# An antibody Fv against a GntR family regulator

The target is a GntR family transcriptional regulator from Actinomycetes, possibly a single domain of it: MRVLDALSEDIREGRIGAGERIPSEAELCARFKVARETARRAVRELRERGVVYTEWGKGTFVRSAESNQGDA

The starting Fv, with heavy chain (HC) and light chain (LC) each numbered sequentially: VH: QVQLVQSGAEVKKPGSSVKVSCKASGGSFSTVLVSWVRQAPGQGLEWMGGINTKKGTTNYAQKFQGRVTITADESTSTAYMELSSLRSEDTAVYYCARFEVTSSRSRRGRKEYKEIWGQGTTVTVSS VL: QSALTQPASVSASPGQSITISCTGTSSNPIFAFFVSWYQQHPGKAPKLLIFDVNKRPSGVSHRFSGSKSGNTASLTISGLQAEDEADYYCASGLSWADRVFGTGTKVTVL

Structure prediction before any mutation:
């Protein structure tokens, strides 16, 4: 909840831009002092809500008008 | 407390360009997120694009890509939207809007979200 | 044009409640986290009523509430008053990055 709320605020307030990569799980663990699974759960929730998407091998990114076109 | 004042109405010929300004006063210094929205007579709201001045990035609706340029001058607290190759269907009221976040003293740690809109700028494109 | 579908008009008598729907499409689905609602009186700029589906900014009446189910968001106005007569727009996405507005709904107070 704390990690999810903070990331959501960062995105809503533009500290993480559209199309930009969010912090890695390791970075989230360090920043919030939480276990890896807690950070993973927050990112999964953002993904399930359609706020972010994951590109294998590159990271997790905030959705933008371009990314909303779906996978081709 | 923040107010957005837009430049005055403009009458333009097809093929020309218009640059609308949006000046903020009394504002917060935490984040500057500006969007531009237009509304043709009798029609709905249409998002044109926005700028994140903290990241130095712009995002444009696909419909306006290539015709719209959004910029900001932080020293004057002014954002600009320029639309080129004007057509009669570009006749509309053009709005700027700014996302603002403040902290509430009466609710420790609580953020308050506002979205402040300019008064609108009428652009008329006629032959 | 606009991708989010709203009814063109809704009317009711003072004191009644109304609900305005906002439905996404397969090409423009509503993102759960970033749904907003705006009120616009004639000749005025829009005013934010609801953000993040169901949250009210300070100064917005508790008579306004928002919800979402599947690909449809809803705005409910309870205790309808004369000043509620206006146009209402839903919007999805981030206002500075990827916004999509609904088609708009005119509310008439009878």
């Amino acid at each position: 909840m704390r990690v999810l709320d903070a990331l959501s605020e960062d995105i809503r307030e533009g500290r993480i831009g559209a199309g930009e990569r969010i912090p890695s799980e390791a970075e989230l663990c360090a920043r919030f002092k939480v276990a890896r699974e807690t950070a993973r759960r927050a990112v999964r929730e953002l993904r399930e809500r359609g706020v972010v998407y994951t590109e294998w091998g590159k990271g997790t990114f905030v959705r933008s008008a371009e990314s909303n076109q779906g996978d081709a | 407390q923040v107010q957005l004042v837009q430049s005055g109405a403009e009458v333009k010929k097809p093929g020309s360009s218009v640059k609308v300004s949006c000046k903020a006063s009394g504002g917060s210094f935490s984040t500057v997120l500006v969007s531009w929205v237009r509304q043709a007579p009798g029609q709905g709201l249409e998002w044109m694009g926005g700028i994140n001045t903290k990241k130095g990035t712009t995002n444009y609706a696909q419909k306006f890509q290539g015709r719209v340029t959004i910029t900001a001058d932080e020293s004057t607290s002014t954002a600009y939207m320029e639309l080129s190759s004007l057509r009669s269907e570009d006749t509309a009221v053009y709005y700027c809007a700014r996302f603002e976040v403040t902290s509430s003293r009466s609710r420790r740690g609580r953020k308050e979200y506002k979205e402040i809109w300019g008064q609108g700028t009428t652009v008329t494109v006629s032959s | 044009q606009s991708a989010l579908t709203q009814p063109a008009s809704v009317s009711a008598s003072p004191g009644q409640s109304i609900t305005i729907s906002c439905t996404g499409t397969s090409s423009n689905p509503i993102f759960a986290f970033f749904v907003s609602w705006y009120q616009q009186h004639p000749g005025k700029a829009p005013k934010l009523l609801i953000f993040d589906v169901n949250k009210r900014p300070s100064g917005v009446s508790h008579r306004f509430s928002g919800s979402k189910s599947g690909n449809t968001a809803s705005l409910t106005i309870s205790g309808l008053q004369a000043e509620d007569e206006a146009d209402y727009y839903c919007a999805s996405g981030l206002s500075w990055a990827d916004r999509v507005f609904g088609t708009g709904t005119k509310v008439t107070v009878l």

Nobody has measured binding here; every structure and outcome is a computed prediction.

## The heavy chain around target E13

We begin with HC K111N, in CDR-H3, which is predicted to bind worse than the parent, our best design so far. The lysine forms salt bridges with target E9 and E13, though it also lies near the like-charged target R15. With asparagine, the model cannot place the antibody reliably. This acidic patch probably needs a long, positive side chain.

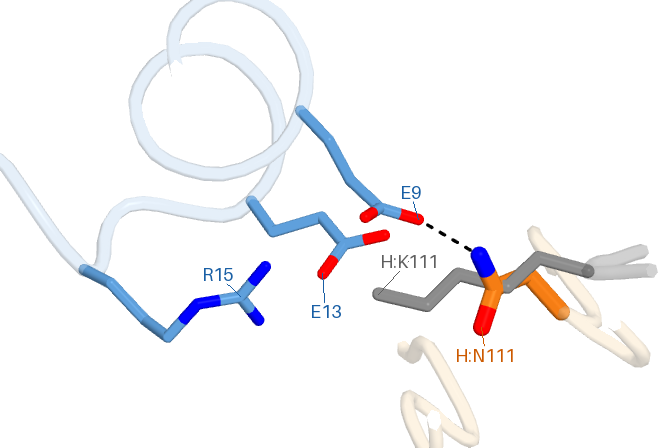
HC K111N beside target E9, E13 and R15, with the old side chain gray, the new one orange and target residues blue. Throughout, dashed lines are the polar contacts of just the one model drawn; only those that persist from model to model count as bonds in the text.

Step 2, HC L33D in CDR-H1, also gives a poorer predicted binder. The leucine rests against target E13 and G14, while the variant has no dependable pose. Aspartate plausibly gives up that nonpolar packing and brings a negative charge up to a glutamate.

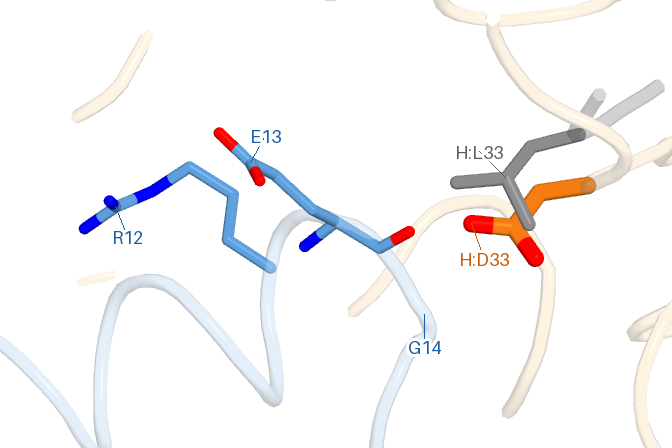
HC L33D with target R12, E13 and G14.

## CDR-H3 and CDR-L1, from target R12 to V51

Step 3 pairs HC F99Q + LC F31R, and predicted binding is about the same. These CDR-H3 and CDR-L1 phenylalanines pack on target R12 and G50, respectively. Their replacements hydrogen-bond to the backbones of the same residues, and the arginine also bonds to target N68. Meanwhile HC Y113 loses its hydrogen bond to target E13. Gains and losses seem to cancel, and we keep the parent.

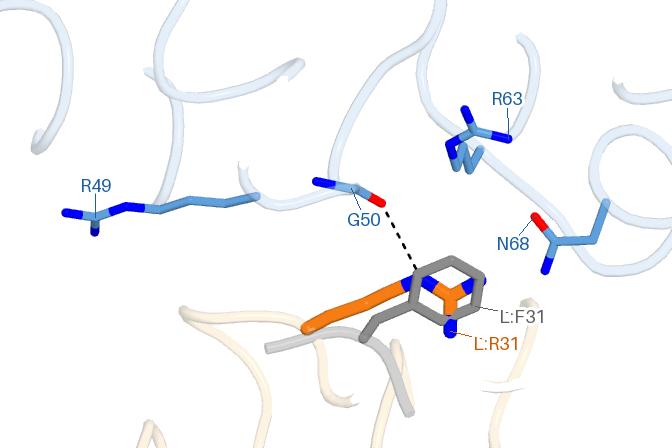
LC F31R with target R49, G50, R63 and N68.

In step 4, HC F99L + LC F34Y is predicted to bind better. Leucine preserves the packing on target R12. The tyrosine, in CDR-L1, keeps phenylalanine's contact with target V51 and adds R12, while LC F33 gains a backbone hydrogen bond with target R49. HC K111 loses its salt bridge to target E9. We cannot divide the credit, and both substitutions go forward.

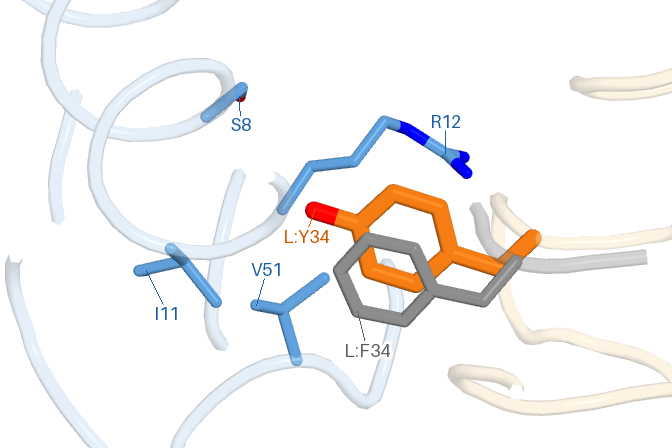
LC F34Y with target S8, I11, R12 and V51.

Step 5 is LC I30N, in CDR-L1, and the result is a better predicted binder. Isoleucine has no lasting contact, whereas asparagine lies against target R49, G50 and N68, a polar setting that may suit an amide. The pose shifts too: HC Q62 and LC T25 gain hydrogen bonds to target E66 and Q69, and the salt bridge to target E9 returns. This becomes the parent.

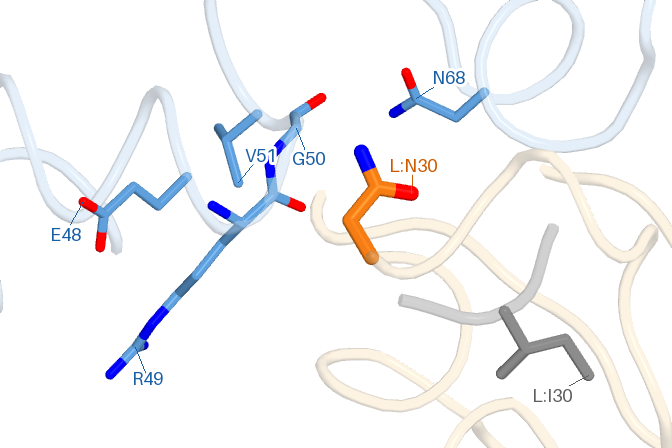
LC I30N with target E48, R49, G50, V51 and N68, the old binder overlaid on the new pose.

With HC L99I, step 6 is predicted to bind far worse. The leucine now only grazes target R12 and E13, and isoleucine grazes R12, so direct contacts explain little. The pose moves, however, costing the hydrogen bonds from HC Q62 to target E66 and HC Y113 to target E13. Branching next to the backbone may disturb how CDR-H3 sits.

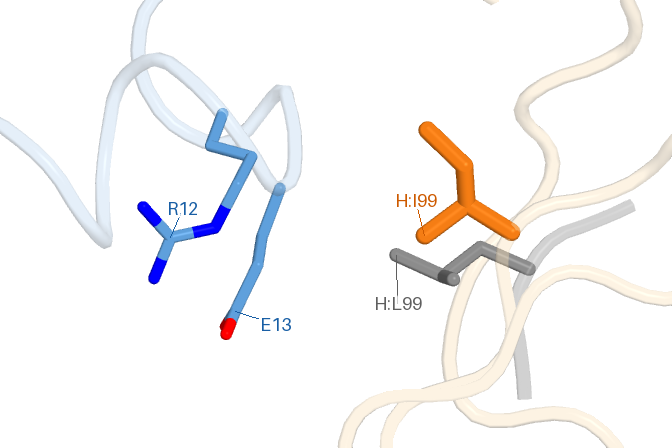
HC L99I with target R12 and E13.

Step 7 combines LC Y34H + LC G93F, a far poorer predicted binder. In the parent, the tyrosine hydrogen-bonds to target R49 and packs on R49 and V51, while the CDR-L3 glycine just brushes target A65. The variant cannot be placed with confidence. Histidine may fall short, or phenylalanine may crowd the loop; this pair cannot tell us which.

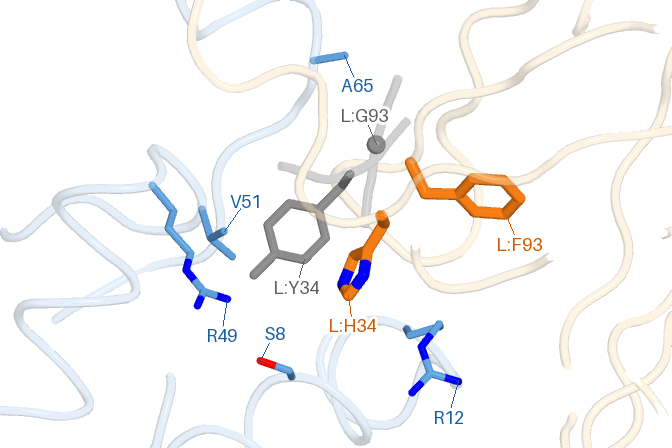
LC Y34H + LC G93F with target S8, R12, R49, V51 and A65.

## CDR-L3 and its heavy-chain partners

For step 8 we have LC L94R, in CDR-L3, which is predicted to bind far worse. The leucine nestles among target S8, I11, R12 and V51, and no reliable pose emerges with arginine. A long cation probably fits badly in a partly hydrophobic site that already has an arginine on its rim.

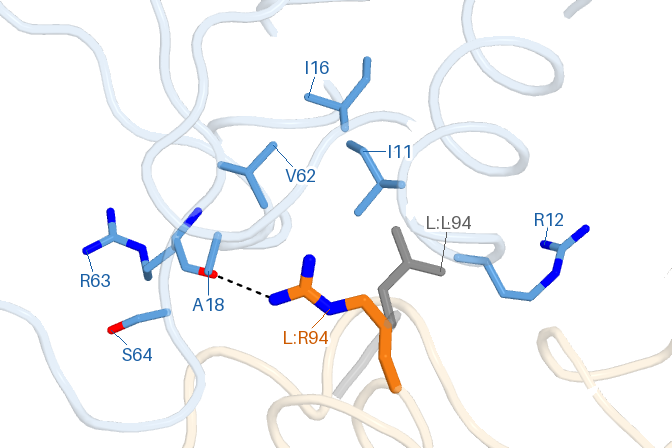
LC L94R with target I11, R12, I16, A18, V62, R63 and S64.

HC L33K + LC L94W, step 9, is likewise a much poorer predicted binder. Both leucines pack on the target, HC L33 on E13 and G14, and LC L94 in the site we just saw. Without them the pose is uncertain. Tryptophan may be too bulky, but lysine could equally be responsible.

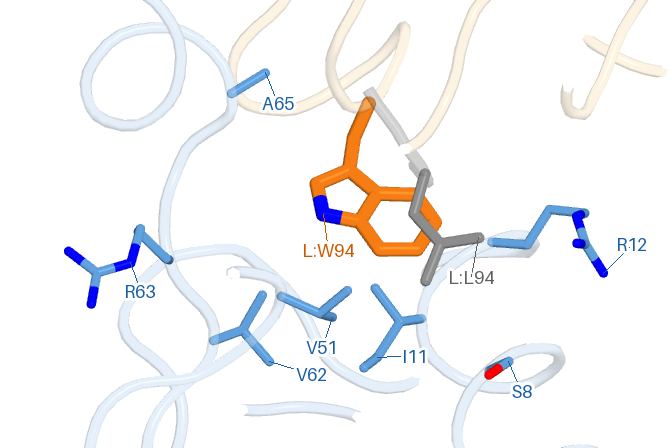
LC L94W with target S8, I11, R12, V51, V62, R63 and A65, the variant overlaid on the earlier design's pose.

Step 10 brings HC L99D + LC S92W, and the design is predicted to bind much worse. The CDR-L3 serine's hydrogen bond to target Q69 disappears, and neither new side chain holds a contact. As the pose shifts, HC Y113 comes away from target E13. Aspartate near that glutamate is one suspect, and tryptophan's bulk is another.

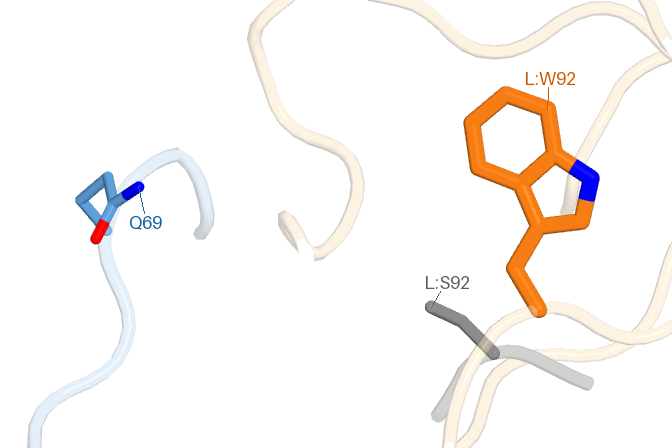
LC S92W with target Q69.

## The light-chain loops, target R49 and the tail

Step 11, LC Y34W, makes a poorer predicted binder. Tryptophan packs on target S8, I11, R12 and V51 but gives up tyrosine's hold on R49. The antibody shifts, losing hydrogen bonds to E66, N68 and Q69 in the target's C-terminal tail. Broader local packing apparently does not repay those losses.

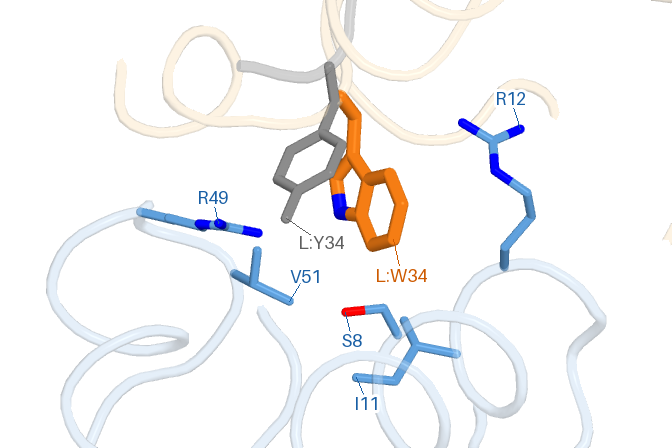
LC Y34W with target S8, I11, R12, R49 and V51.

In step 12, LC N30I + LC W96F is predicted to bind worse. The restored isoleucine abandons asparagine's contacts with target R49, G50 and N68. In CDR-L3, phenylalanine retains the backbone hydrogen bond with target R12 but not tryptophan's packing on it. The pose shifts and bonds to target N68 and Q69 go, largely undoing step 5, although the pair alone cannot assign blame.

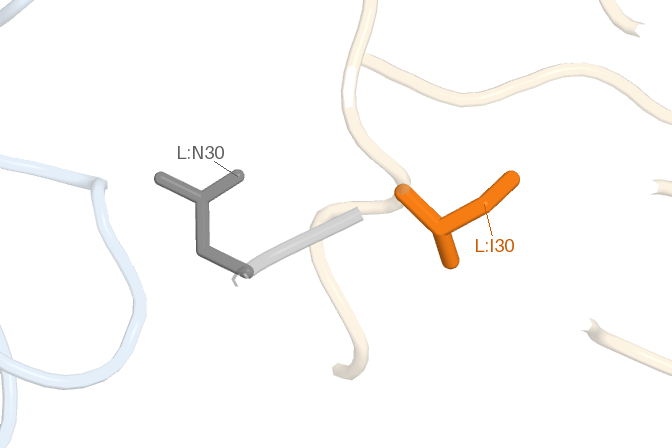
LC N30I, the old binder overlaid on the new pose, with no target residue close enough to draw.

Step 13 is HC T31I + LC N30V, a far poorer predicted binder. The CDR-H1 threonine only skims target E13, and neither replacement makes steady contact. Again the pose moves and the light chain loses its bonds to target N68 and Q69. That fits a preference for asparagine over branched hydrophobic residues at LC 30, though the HC substitution may contribute.

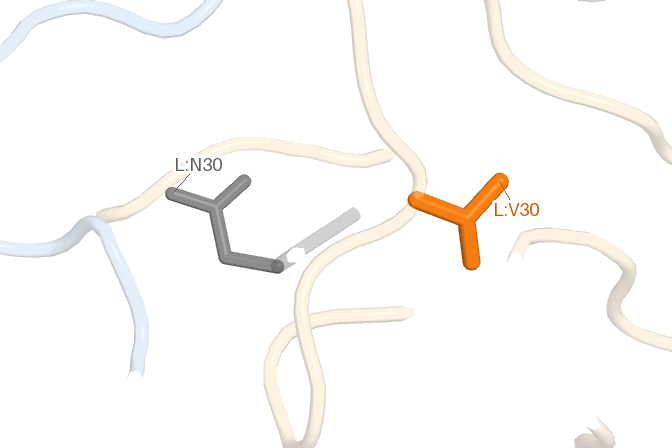
LC N30V, the old binder overlaid on the new pose, with no target residue near enough to show.

Step 14 takes LC W96F alone, and it is predicted to bind better. The backbone bond to target R12 survives. The smaller ring stops packing on that arginine and HC L99 resumes doing so, perhaps because there is more room. HC K111 again loses its bridge to target E9. We carry this forward, and it points to LC N30I as the liability in step 12.

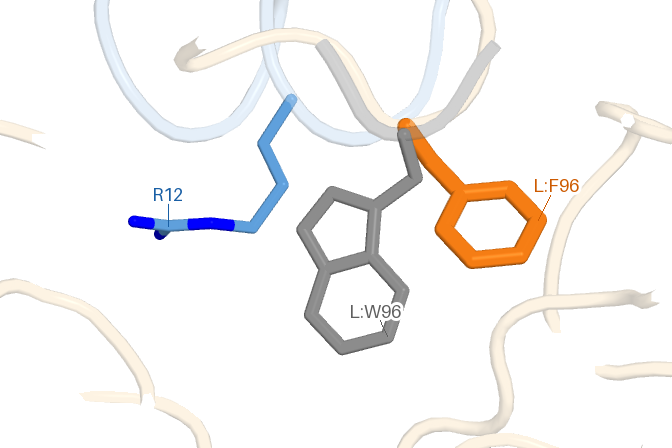
LC W96F with target R12.

Next, step 15: LC F33Y + LC R99Q is predicted to bind far worse. Either ring at this CDR-L1 position packs on target R49. The CDR-L3 arginine has no steady contact, and glutamine merely brushes target A65. Elsewhere, HC L99 leaves target R12, and LC N30 loses target R49 and a hydrogen bond to the E48 backbone. The substituted residues' own contacts do not explain so large a drop.

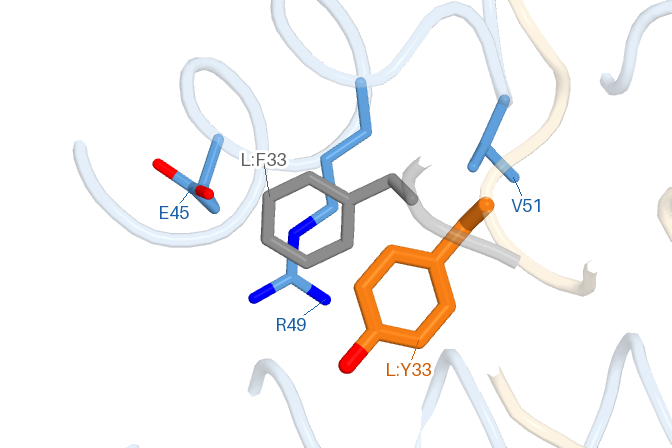
LC F33Y with target E45, R49 and V51.

LC Y34E, in step 16, yields a much poorer predicted binder. Glutamate gains a salt bridge with target R12 but surrenders tyrosine's contacts with R49 and V51, and LC N30 again lets go of target E48 and R49. An exposed charge pair seems a poor trade for a ring that both packs and hydrogen-bonds.

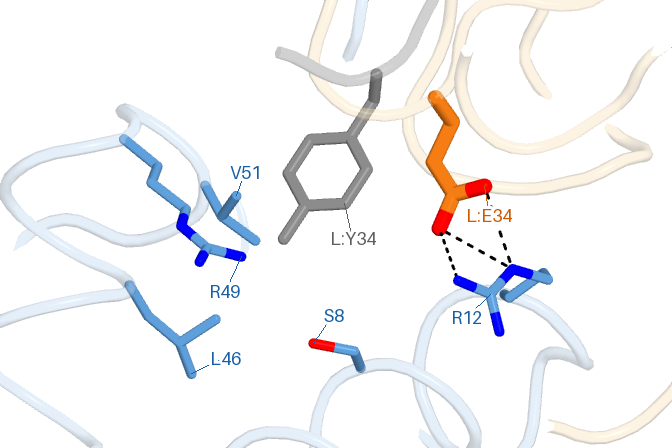
LC Y34E with target S8, R12, L46, R49 and V51.

## Tyrosines in CDR-H3 and CDR-L1

Step 17 joins HC Y113Q + LC G93I and is predicted to bind far worse. The CDR-H3 tyrosine lies across target R12 and E13 and hydrogen-bonds to E13, while the glycine sits at the edge of target A65. The model finds no convincing pose. Losing the ring could be enough, but both failed pairs containing LC 93 also put bulk in place of glycine.

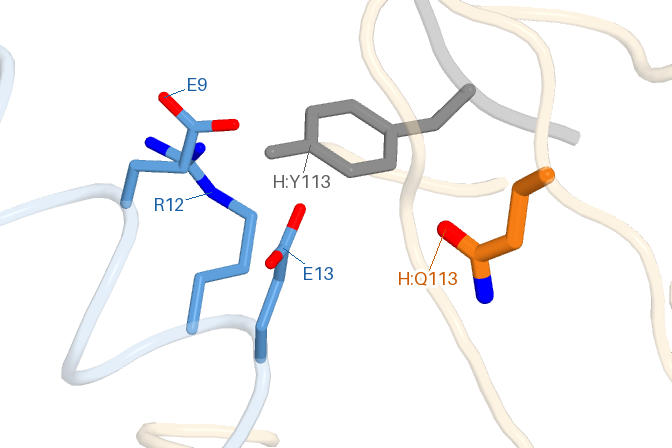
HC Y113Q with target E9, R12 and E13.

With LC A32P + LC F33Y, step 18 gives a better predicted binder, and we keep both. Position 32 makes no steady contact either way, and position 33 still packs on target R49. The gains lie elsewhere: LC S2 hydrogen-bonds to target E66, LC S27 pairs backbones with target S67, and LC P29 packs on target R63. HC Q62 loses target E66, and LC N30 loses target E48 and R49, so those LC N30 contacts are not indispensable. Proline may favor a useful CDR-L1 shape, but neither substitution is tested alone.

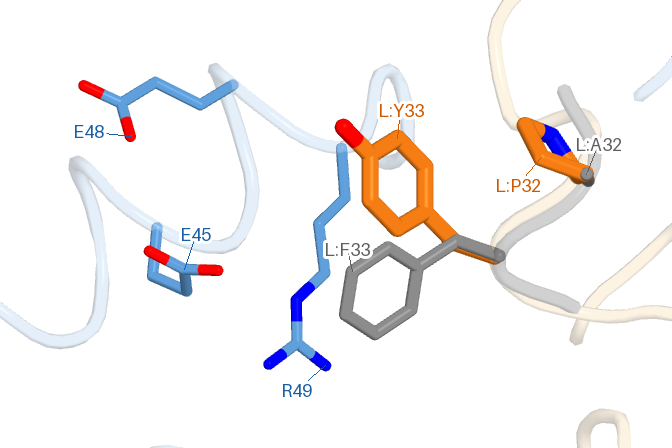
LC A32P + LC F33Y with target E45, E48 and R49.

## What the target wants

The best design carries HC F99L and LC I30N + A32P + F33Y + F34Y + W96F, and is predicted to bind far better than the start: VH: QVQLVQSGAEVKKPGSSVKVSCKASGGSFSTVLVSWVRQAPGQGLEWMGGINTKKGTTNYAQKFQGRVTITADESTSTAYMELSSLRSEDTAVYYCARLEVTSSRSRRGRKEYKEIWGQGTTVTVSS VL: QSALTQPASVSASPGQSITISCTGTSSNPNFPYYVSWYQQHPGKAPKLLIFDVNKRPSGVSHRFSGSKSGNTASLTISGLQAEDEADYYCASGLSFADRVFGTGTKVTVL

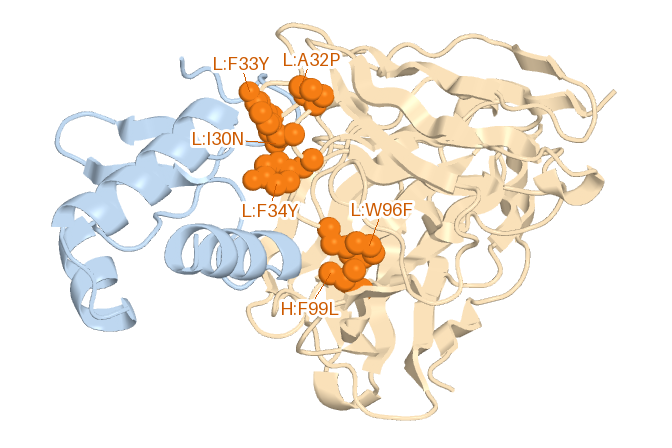
The final complex, target pale blue and binder pale orange, with side chains that differ from the start as orange spheres.

Around target R12, E13 and G14, the predictions favor a positive charge at HC K111, nonpolar packing at HC L33 and, on paired evidence only, the ring and hydroxyl of HC Y113. HC 99 does better as leucine than isoleucine, and LC 96 as phenylalanine than tryptophan. The untested salt bridges from HC K55 to target E20 and LC D52 to target R12 are present in both the starting and final designs.

At target I11 and V51, they favor a medium-sized hydrophobic residue, LC L94. Beside it, tyrosine at LC 34 spans target R49 and V51, outdoing tryptophan and glutamate. Asparagine is preferred at LC 30, near target G50, along with a light chain that engages the target's tail.

They argue against arginine at LC 94, aspartate at HC 33 and branched hydrophobic residues at LC 30, and less certainly against bulk at LC 92 to 94. Above all, the predictions favor preserving the whole pose, since a new salt bridge or wider packing can cost more elsewhere than it gains.